# Editing a minibinder against an integron-associated effector binding domain

The starting design was a 94-residue, four-helix minibinder against an integron-associated effector binding protein domain-containing protein from a marine sediment metagenome. All structures and binding effects here were computed, not measured.

Target sequence: MDQIEHEIVNIDNKKMIVGVELANAEKMAGHILYMWVKLCPQLGKIKGAIDPSTLYGIWHQVDENGNHRKYLVGAEVNNIDSIPDGMQSVIISSGKYVKTTVIEHCGWIPKGWQSSGDWTKQNQMKSVLSKPFFEKYNTQQEVTEKYSVELYRPIE

Starting binder: MSLRQRLLEILEENVEEFEEGEEKPLEVLERILDMFEKVLDESDDDEEDELKKKSKKLVKMLKKPLKWAEEYIDENGESEEDFDDFFFRSFFNF

Predicted starting complex, target first:
Amino acid sequence: MDQIEHEIVNIDNKKMIVGVELANAEKMAGHILYMWVKLCPQLGKIKGAIDPSTLYGIWHQVDENGNHRKYLVGAEVNNIDSIPDGMQSVIISSGKYVKTTVIEHCGWIPKGWQSSGDWTKQNQMKSVLSKPFFEKYNTQQEVTEKYSVELYRPIE
Amino acid sequence: MSLRQRLLEILEENVEEFEEGEEKPLEVLERILDMFEKVLDESDDDEEDELKKKSKKLVKMLKKPLKWAEEYIDENGESEEDFDDFFFRSFFNF
Repeated sequence: MDQIEHEIVNIDNKKMIVGVELANAEKMAGHILYMWVKLCPQLGKIKGAIDPSTLYGIWHQVDENGNHRKYLVGAEVNNIDSIPDGMQSVIISSGKYVKTTVIEHCGWIPKGWQSSGDWTKQNQMKSVLSKPFFEKYNTQQEVTEKYSVELYRPIE
Repeated sequence: MSLRQRLLEILEENVEEFEEGEEKPLEVLERILDMFEKVLDESDDDEEDELKKKSKKLVKMLKKPLKWAEEYIDENGESEEDFDDFFFRSFFNF
């Protein structure tokens, strides 16, 4: 049974995301999970959510070595004119992406990102490190056995 | 005290141990999620019904990757540092 699937998609319009941000992602998986835990009590602060059942995890702000240093968890909004205290915003760029769907095991996100990178290379495509890489979660899925997460890798 | 304030209090009570304590970060997160779940299950606050619904679903979604990470570390005889290397190596694929 295939648990990881890839396809090329195009995002036609930028997305404005508001949420809580880890300003220095120091390669500790616990800190990444902690950001999602921090988001829980603050979900009500995000006004104007386009789809309240969809949440995003976004890697951005690339350093000179190509490493994403910031991680934001939040929701897509209609505008960023007013950002709640303690929150930040990120723009998900329009353009081409490798969409990787991870099915069945939410713990397979790291494997999903690895597979996404391998698939991108195998198909002779080039990742755009200067654009955000992001994860898209649908919280209305039944979580008893399986759910899916979509990973988006920007490509040229 | 509102549901949001109760959840934030749990975070405030555990942040020092998570960030600077001797306890393993993943164990602190498990405790926080268990406390969140208990508070969310006990809540009758109609004014924050949407927060309750969304938070309950997110807590359930978060318990799976957390449990997987703990099992991965235990079953493979690996450290959290080894798990961190696995987690971040696969993300950036350089």

Binder helices 1 and 2 lay along the target helix bearing Tyr34, Val37 and Pro41. Helix 3 ran from target Cys40 toward Tyr147, and helix 4 set phenylalanines around target Trp59. Below, target residues are labelled as such; all others are the binder's.

## Candidate 1: K54L/D84S/F91I

Lys54 touched target Leu43, Asp84 hydrogen-bonded to the backbone of target Ala29, and Phe91 sat against target Trp59, Trp113 and Phe133. The edits were expected to improve binding and became the baseline.

Leu54 added target Pro52, and Ser84 kept the hydrogen bond. Ile91 gave up target Phe133, while Asn93 gained hydrogen bonds to target Gln114 and Arg153. A smaller residue at 91 may have let the tail settle.

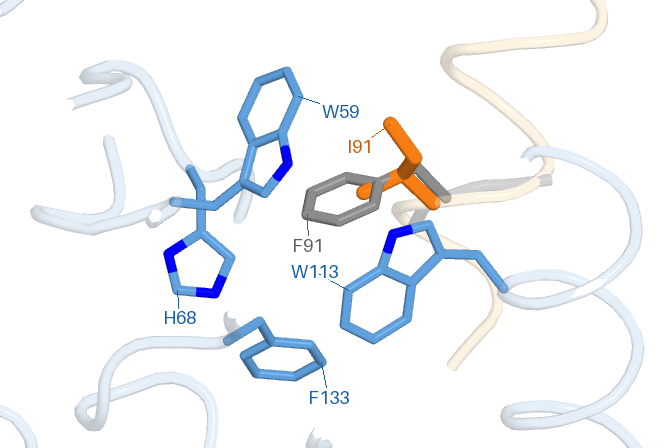
F91I beside target Trp59, Trp113 and Phe133, with the old side chain gray, the new one orange and target residues blue. The close-ups each come from a single predicted structure, whose polar contacts are dashed; a bond that most other predictions lack is treated as absent in the text.

## Candidate 2: L7I/I32M/W68L/F83W

The original residues touched target Pro41, Val37, Gly107 and Ala29, respectively. With these edits adopted, the target was predicted to be held far more weakly.

Met32 moved to target Tyr34 and the others kept their partners, but Ser55 lost its hydrogen bond to target Cys40. These modest shifts did not explain so large a drop.

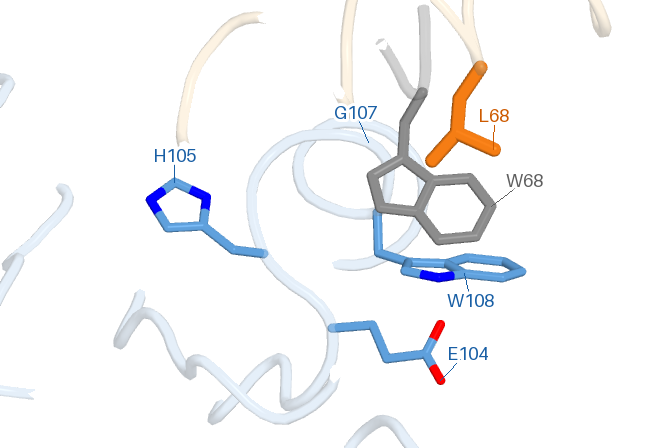
W68L near target His105, Gly107 and Trp108.

## Candidate 3: L7S/L58K/L62F

Leu7 rested on target Pro41, while Leu58 and Leu62 covered the hydrophobic patch around target Trp36. Once edited, the design became a much weaker binder in the prediction.

It could not be placed reliably, so new contacts were unknown. Burying a lysine's charge beside a bulkier Phe62 was a plausible cause.

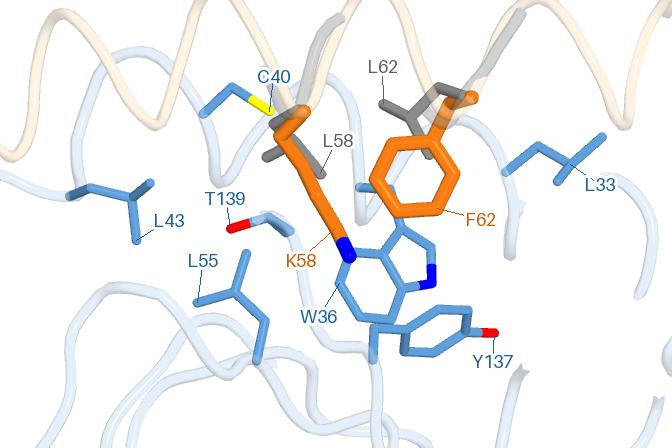
L58K/L62F with target Trp36, Cys40 and Leu55.

## Candidate 4: R4Q/L33I/P65A/F92Y

Arg4 and Pro65 only grazed the target, Leu33 met target Val37, and Phe92 touched target Trp59, Asn67 and His68. The set was expected to leave binding about as it was, and was not kept.

Ile33 retained its partner, and Tyr92 traded target Trp59 for a hydrogen bond to the backbone of target His68, perhaps an even exchange.

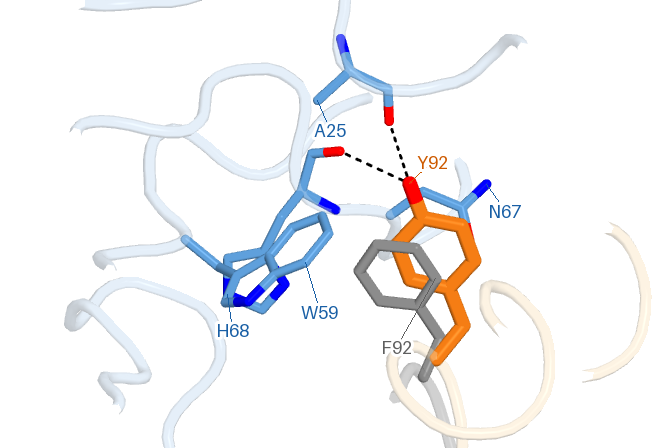
F92Y beside target Trp59, Asn67 and His68.

## Candidate 5: L26M/E50M/F87Y/N93Y

Leu26 and Glu50 were peripheral. Phe87 lay against target Trp59 and Pro110, and Asn93 hydrogen-bonded to target Gln114, Asp118, Lys121 and Arg153. Adopting the edits loosened the predicted hold.

Both methionines gained packing, but Tyr87 left target Trp59 and Tyr93 found no stable partner. Losing the asparagine's polar network probably outweighed the gains.

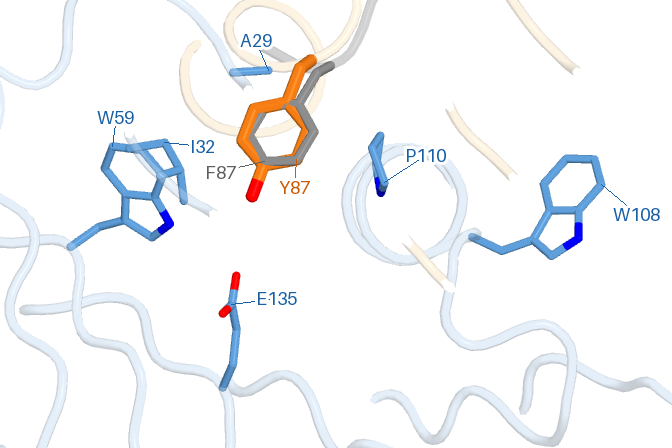
F87Y among target Ile32, Trp59 and Pro110.

## Candidate 6: L7F/E50M/F83L/F87Y

Leu7 touched target Pro41, Glu50 skimmed target Pro52, and both phenylalanines met target Ala29. With these edits in, the design became a weaker predicted binder.

Tyr87 hydrogen-bonded to target Glu135. Phe7 reached target Cys40, while Ser55 lost its bond there and Phe36 left target Pro41, suggesting crowding.

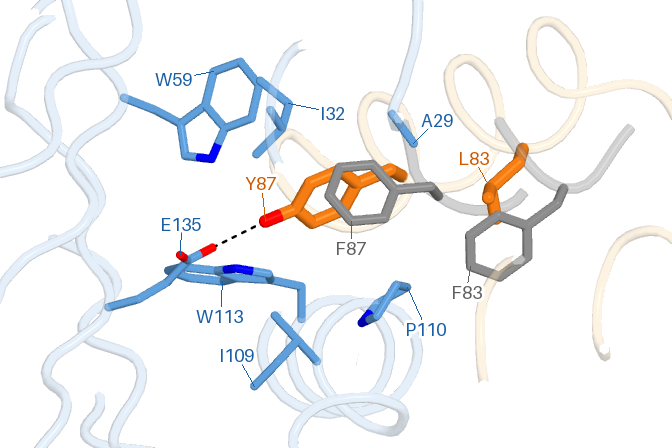
F87Y/F83L near target Ala29, Trp59 and Glu135.

## Candidate 7: S55V/K64Q/P65L/F94Q

Ser55 hydrogen-bonded to the backbone of target Cys40, Lys64 touched target Tyr147, Pro65 brushed target Gly107, and Phe94 met target His68, Leu129 and Phe133. The edits were expected to strengthen binding and were carried into the baseline.

Val55 packed against target Cys40 and Leu43, and Leu65 reached target Cys106, Tyr137 and Tyr147. Gln64 moved to target Val143, and Gln94 kept only target Leu129. Added hydrophobic packing and removal of a proline from helix 3 may both have helped.

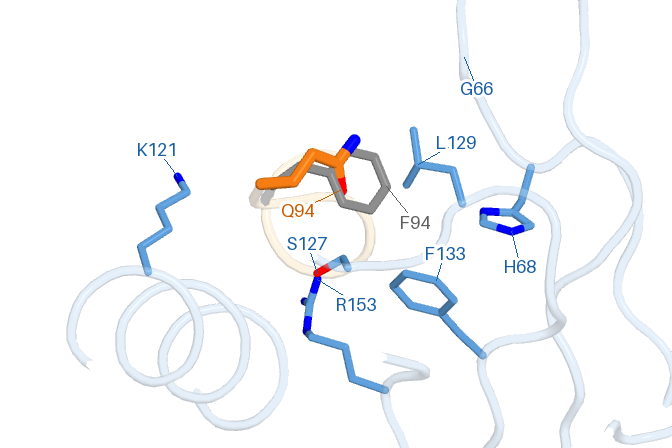
F94Q beside target His68, Leu129 and Phe133.

## Candidate 8: L7I/P25L/S90A

Leu7 touched target Pro41, Pro25 had no regular partner, and Ser90 hydrogen-bonded to the backbone of target Pro110. With this set adopted, the modelled grip was weaker.

Leu25 gained target Met28 and His31. Ala90 kept its packing but lacked the hydroxyl for that bond, a possible cost.

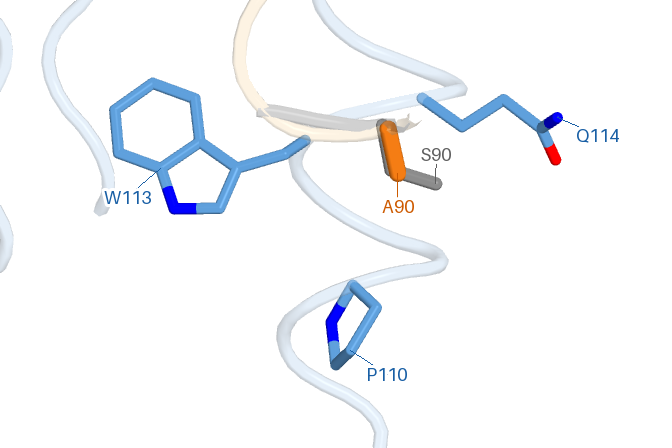
S90A next to target Pro110, Trp113 and Gln114.

## Candidate 9: F18T/L54W/S90H/I91Y

Phe18 covered target Gly30, His31 and Tyr34, Leu54 met target Pro52, Ser90 met target Pro110, and Ile91 touched target Trp59 and Trp113. Introducing the edits made a weaker binder, as computed.

Trp54 and Tyr91 each gained packing and hydrogen bonding, but Thr18 and His90 disengaged. The new contacts apparently could not replace the old.

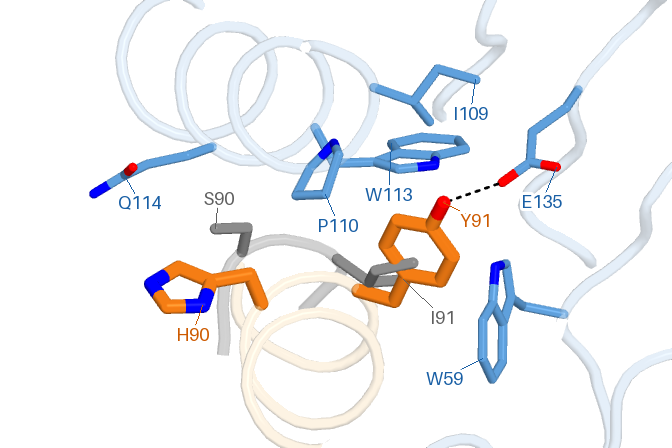
I91Y/S90H around target Trp59, Trp113 and Glu135.

## Candidate 10: L33G/L65M/Y72H

Binder Leu33 touched target Val37, Leu65 met target Cys106, Tyr137 and Tyr147, and Tyr72 lay on target Gly107. The combination was expected to weaken binding greatly.

Gly33 and His72 lost contact, and Met65 left the target tyrosines. Glycine may also have destabilized helix 2.

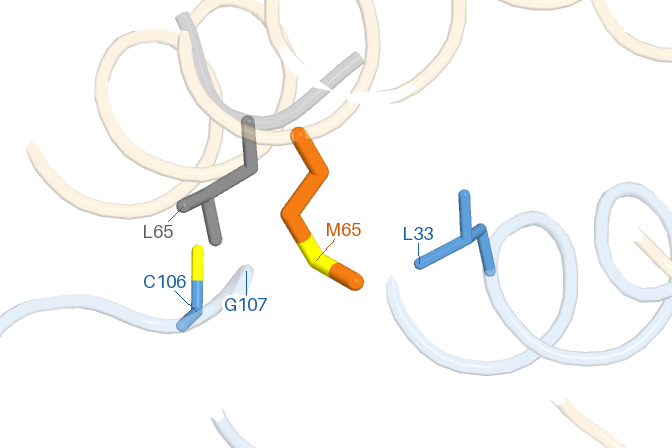
L65M near target Leu33, Cys106 and Gly107, with the old binder overlaid on the new pose.

## Candidate 11: L8I/F18N/L58I

Leu8 touched target Pro41, Phe18 lay by target Tyr34, and Leu58 met target Trp36, Cys40, Leu55 and Thr139. After these edits, the target was predicted to be held less tightly.

Ile8 kept its partner, Asn18 made no lasting contact, and Ile58 lost target Trp36 and Thr139. Branching nearer the backbone may have suited that pocket poorly.

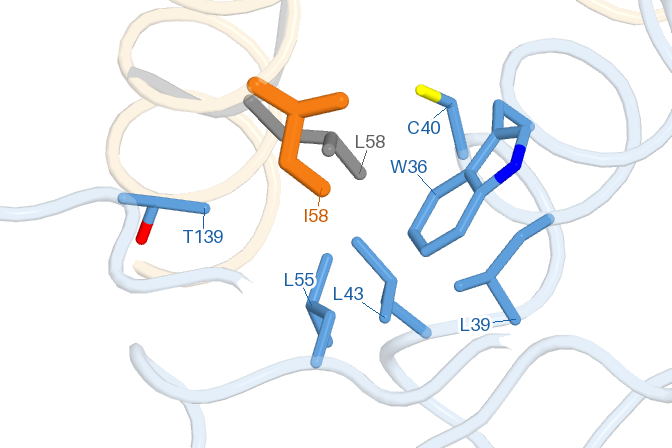
L58I among target Trp36, Cys40, Leu55 and Thr139.

## Candidate 12: L26D/L29R/F36Y/F87I

Leu26 grazed target Leu33, Leu29 lay against target Leu33 and Tyr34, Phe36 covered target Val37, and Phe87 touched target Ala29, Trp59 and Pro110. Once altered, the design became a far weaker predicted binder.

Arg29 and Tyr36 gained hydrogen bonds to the target backbone, Asp26 had no partner, and Ile87 lost target Ala29. The bonds probably did not repay stripping water from polar groups on this greasy face.

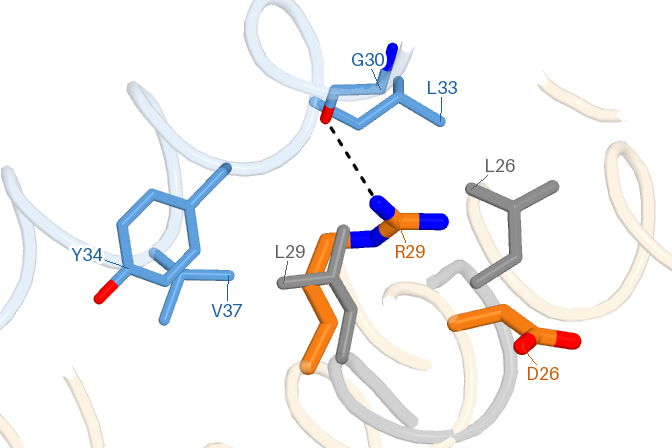
L29R/L26D facing target Gly30, Leu33, Tyr34 and Val37.

## Candidate 13: L11F/L29N/L62E/F88K

The leucines touched target Pro41, Tyr34 and Trp36, respectively, and Phe88 nestled against target Ile32 and Trp59. The edits were expected to weaken binding sharply.

No trustworthy arrangement emerged. Putting polar or charged groups on several hydrophobic patches at once was the likely problem.

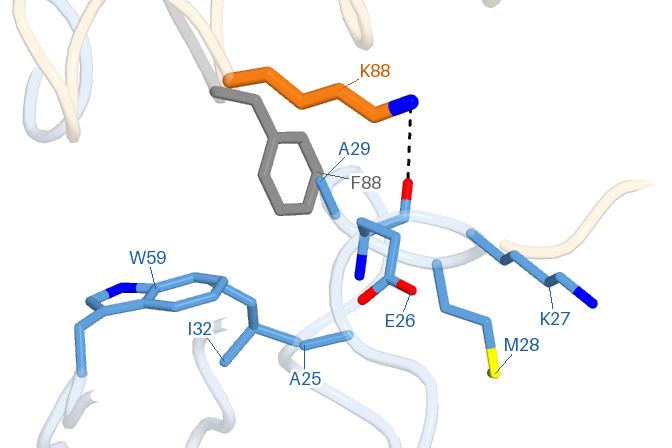
F88K with target Met28, Ile32 and Trp59.

## Candidate 14: R4Y/F18R/L51E/F83W

Arg4 touched target Pro41, Phe18 target His31 and Tyr34, Leu51 target Leu43 and Gly44, and Phe83 target Ala29 and Pro110. Adopting the set gave a weaker computed hold.

Tyr4 and Arg18 made only glancing contact, Glu51 lost target Leu43, and Trp83 lost target Ala29. Thinner packing at every edited site plausibly added up.

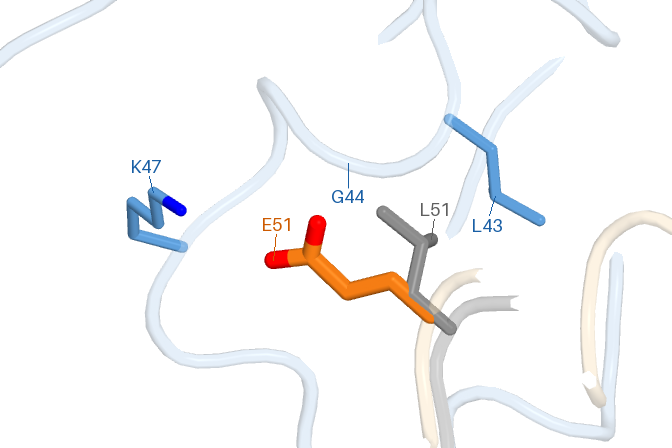
L51E near target Leu43, Gly44 and Lys47.

## Candidate 15: F18I/F36V/W68D

Phe18 covered target Gly30, His31 and Tyr34, Phe36 met target Val37, Cys40 and Pro41, and Trp68 spanned target Glu104 to Cys106, Thr144 and Tyr147. Without these rings, the design became a much weaker binder in the model.

Ile18 kept only target Tyr34, and Val36 fell out of contact. Asp68 touched target His105 and hydrogen-bonded to target Tyr147, probably poor compensation for so much aromatic surface.

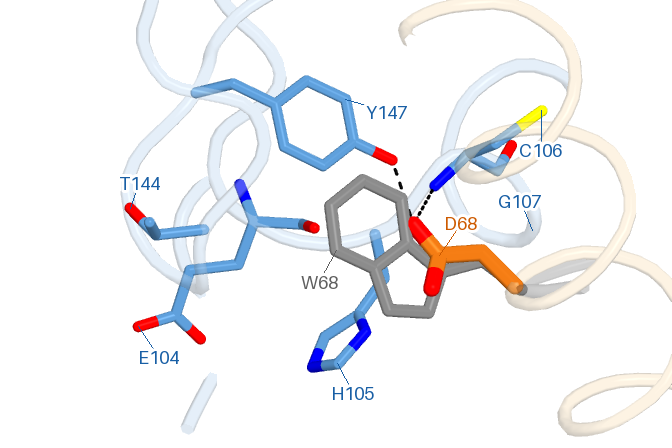
W68D beside target His105, Cys106 and Tyr147.

## Candidate 16: L11V/F18I/W68D/S90A

Leu11 touched target Lys38 and Pro41, Ser90 bonded to target Pro110, and Phe18 and Trp68 sat as just described. This set was expected to weaken binding.

Val11 and Ile18 covered less, Asp68 scarcely reached the target, and Ala90 lost the bond. The drop was milder than candidate 15's, possibly because Phe36 remained, though other edits differed too.

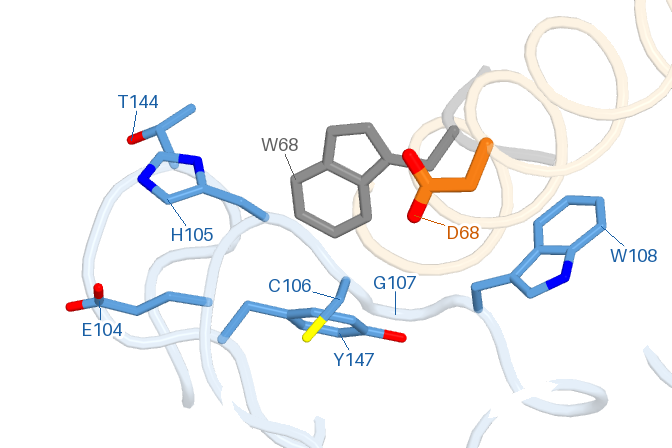
W68D near target Gly107, Trp108 and Tyr147.

## Candidate 17: L8H/K57R/Q94M

Leu8 touched target Pro41, Lys57 target Thr139 and Gln140, and Gln94 target Leu129. With the edits adopted, the target was predicted to be held about equally tightly, so the baseline stayed.

His8 eased away, Arg57 kept its partners, and the Met94 backbone added a hydrogen bond to target Lys121. These positions seemed tolerant.

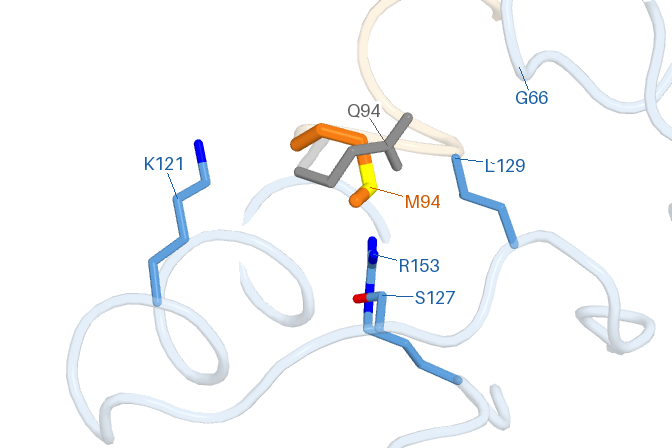
Q94M beside target Lys121 and Leu129.

## Candidate 18: L33V/A69D/I91F

Binder Leu33 touched target Val37, Ala69 brushed target Cys106, and Ile91 met target Trp59 and Trp113 while its backbone bonded to target Arg153. Once these edits went in, the design became a weaker predicted binder.

Val33 barely reached its partner, Asp69 brought charge near target Leu33, and Phe91 lost the backbone bond. This fitted a preference for isoleucine at 91 without isolating it.

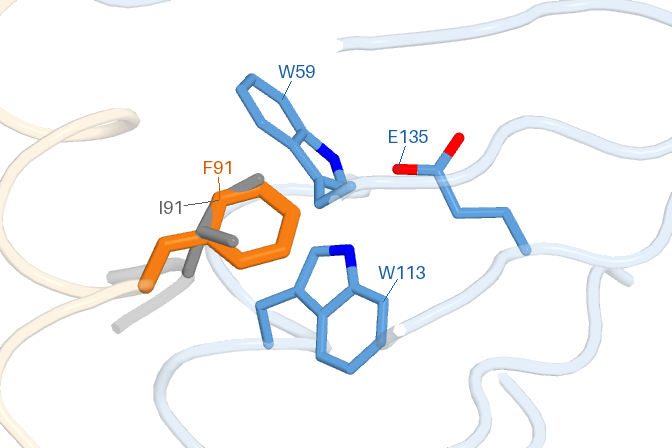
I91F among target Trp59, Trp113 and Glu135.

## The final design: K54L/S55V/K64Q/P65L/D84S/F91I/F94Q

The best design combined candidates 1 and 7 and was predicted to bind far better than the start.

Final binder: MSLRQRLLEILEENVEEFEEGEEKPLEVLERILDMFEKVLDESDDDEEDELKKLVKKLVKMLKQLLKWAEEYIDENGESEEDFSDFFFRSIFNQ

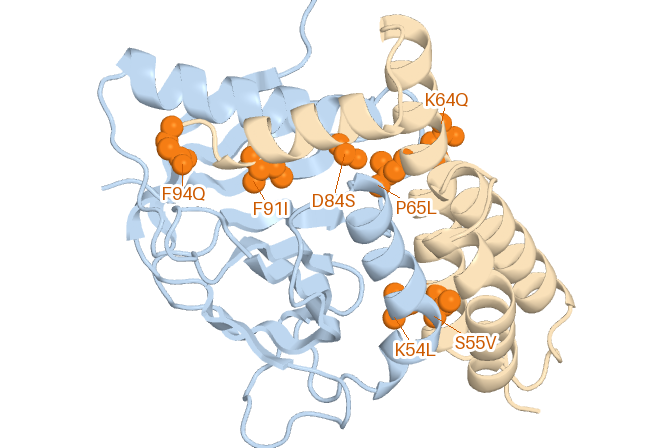
The final complex, with the target pale blue, the binder pale orange and side chains that differ from the start as orange spheres.

## What this target wants

Edits always came in groups, so single-position preferences remain inferences. The predictions favored hydrophobic cover from target Gly30 to Leu43: aromatic Phe18 and Phe36, leucines at binder positions 29, 51, 58 and 62, leucine or isoleucine at 33, and Val55. Around target Cys106 and Tyr147, they favored Leu65 and the broad ring of Trp68.

Near target Trp59, they favored Phe87, Phe88 and the smaller Ile91, with Ser90 and Asn93 supplying hydrogen bonds nearby. They disfavored charge on the hydrophobic patches, shrinking the aromatic anchors, and replacing those small polar residues. Extra hydrogen bonds generally did not rescue designs that had given up central packing.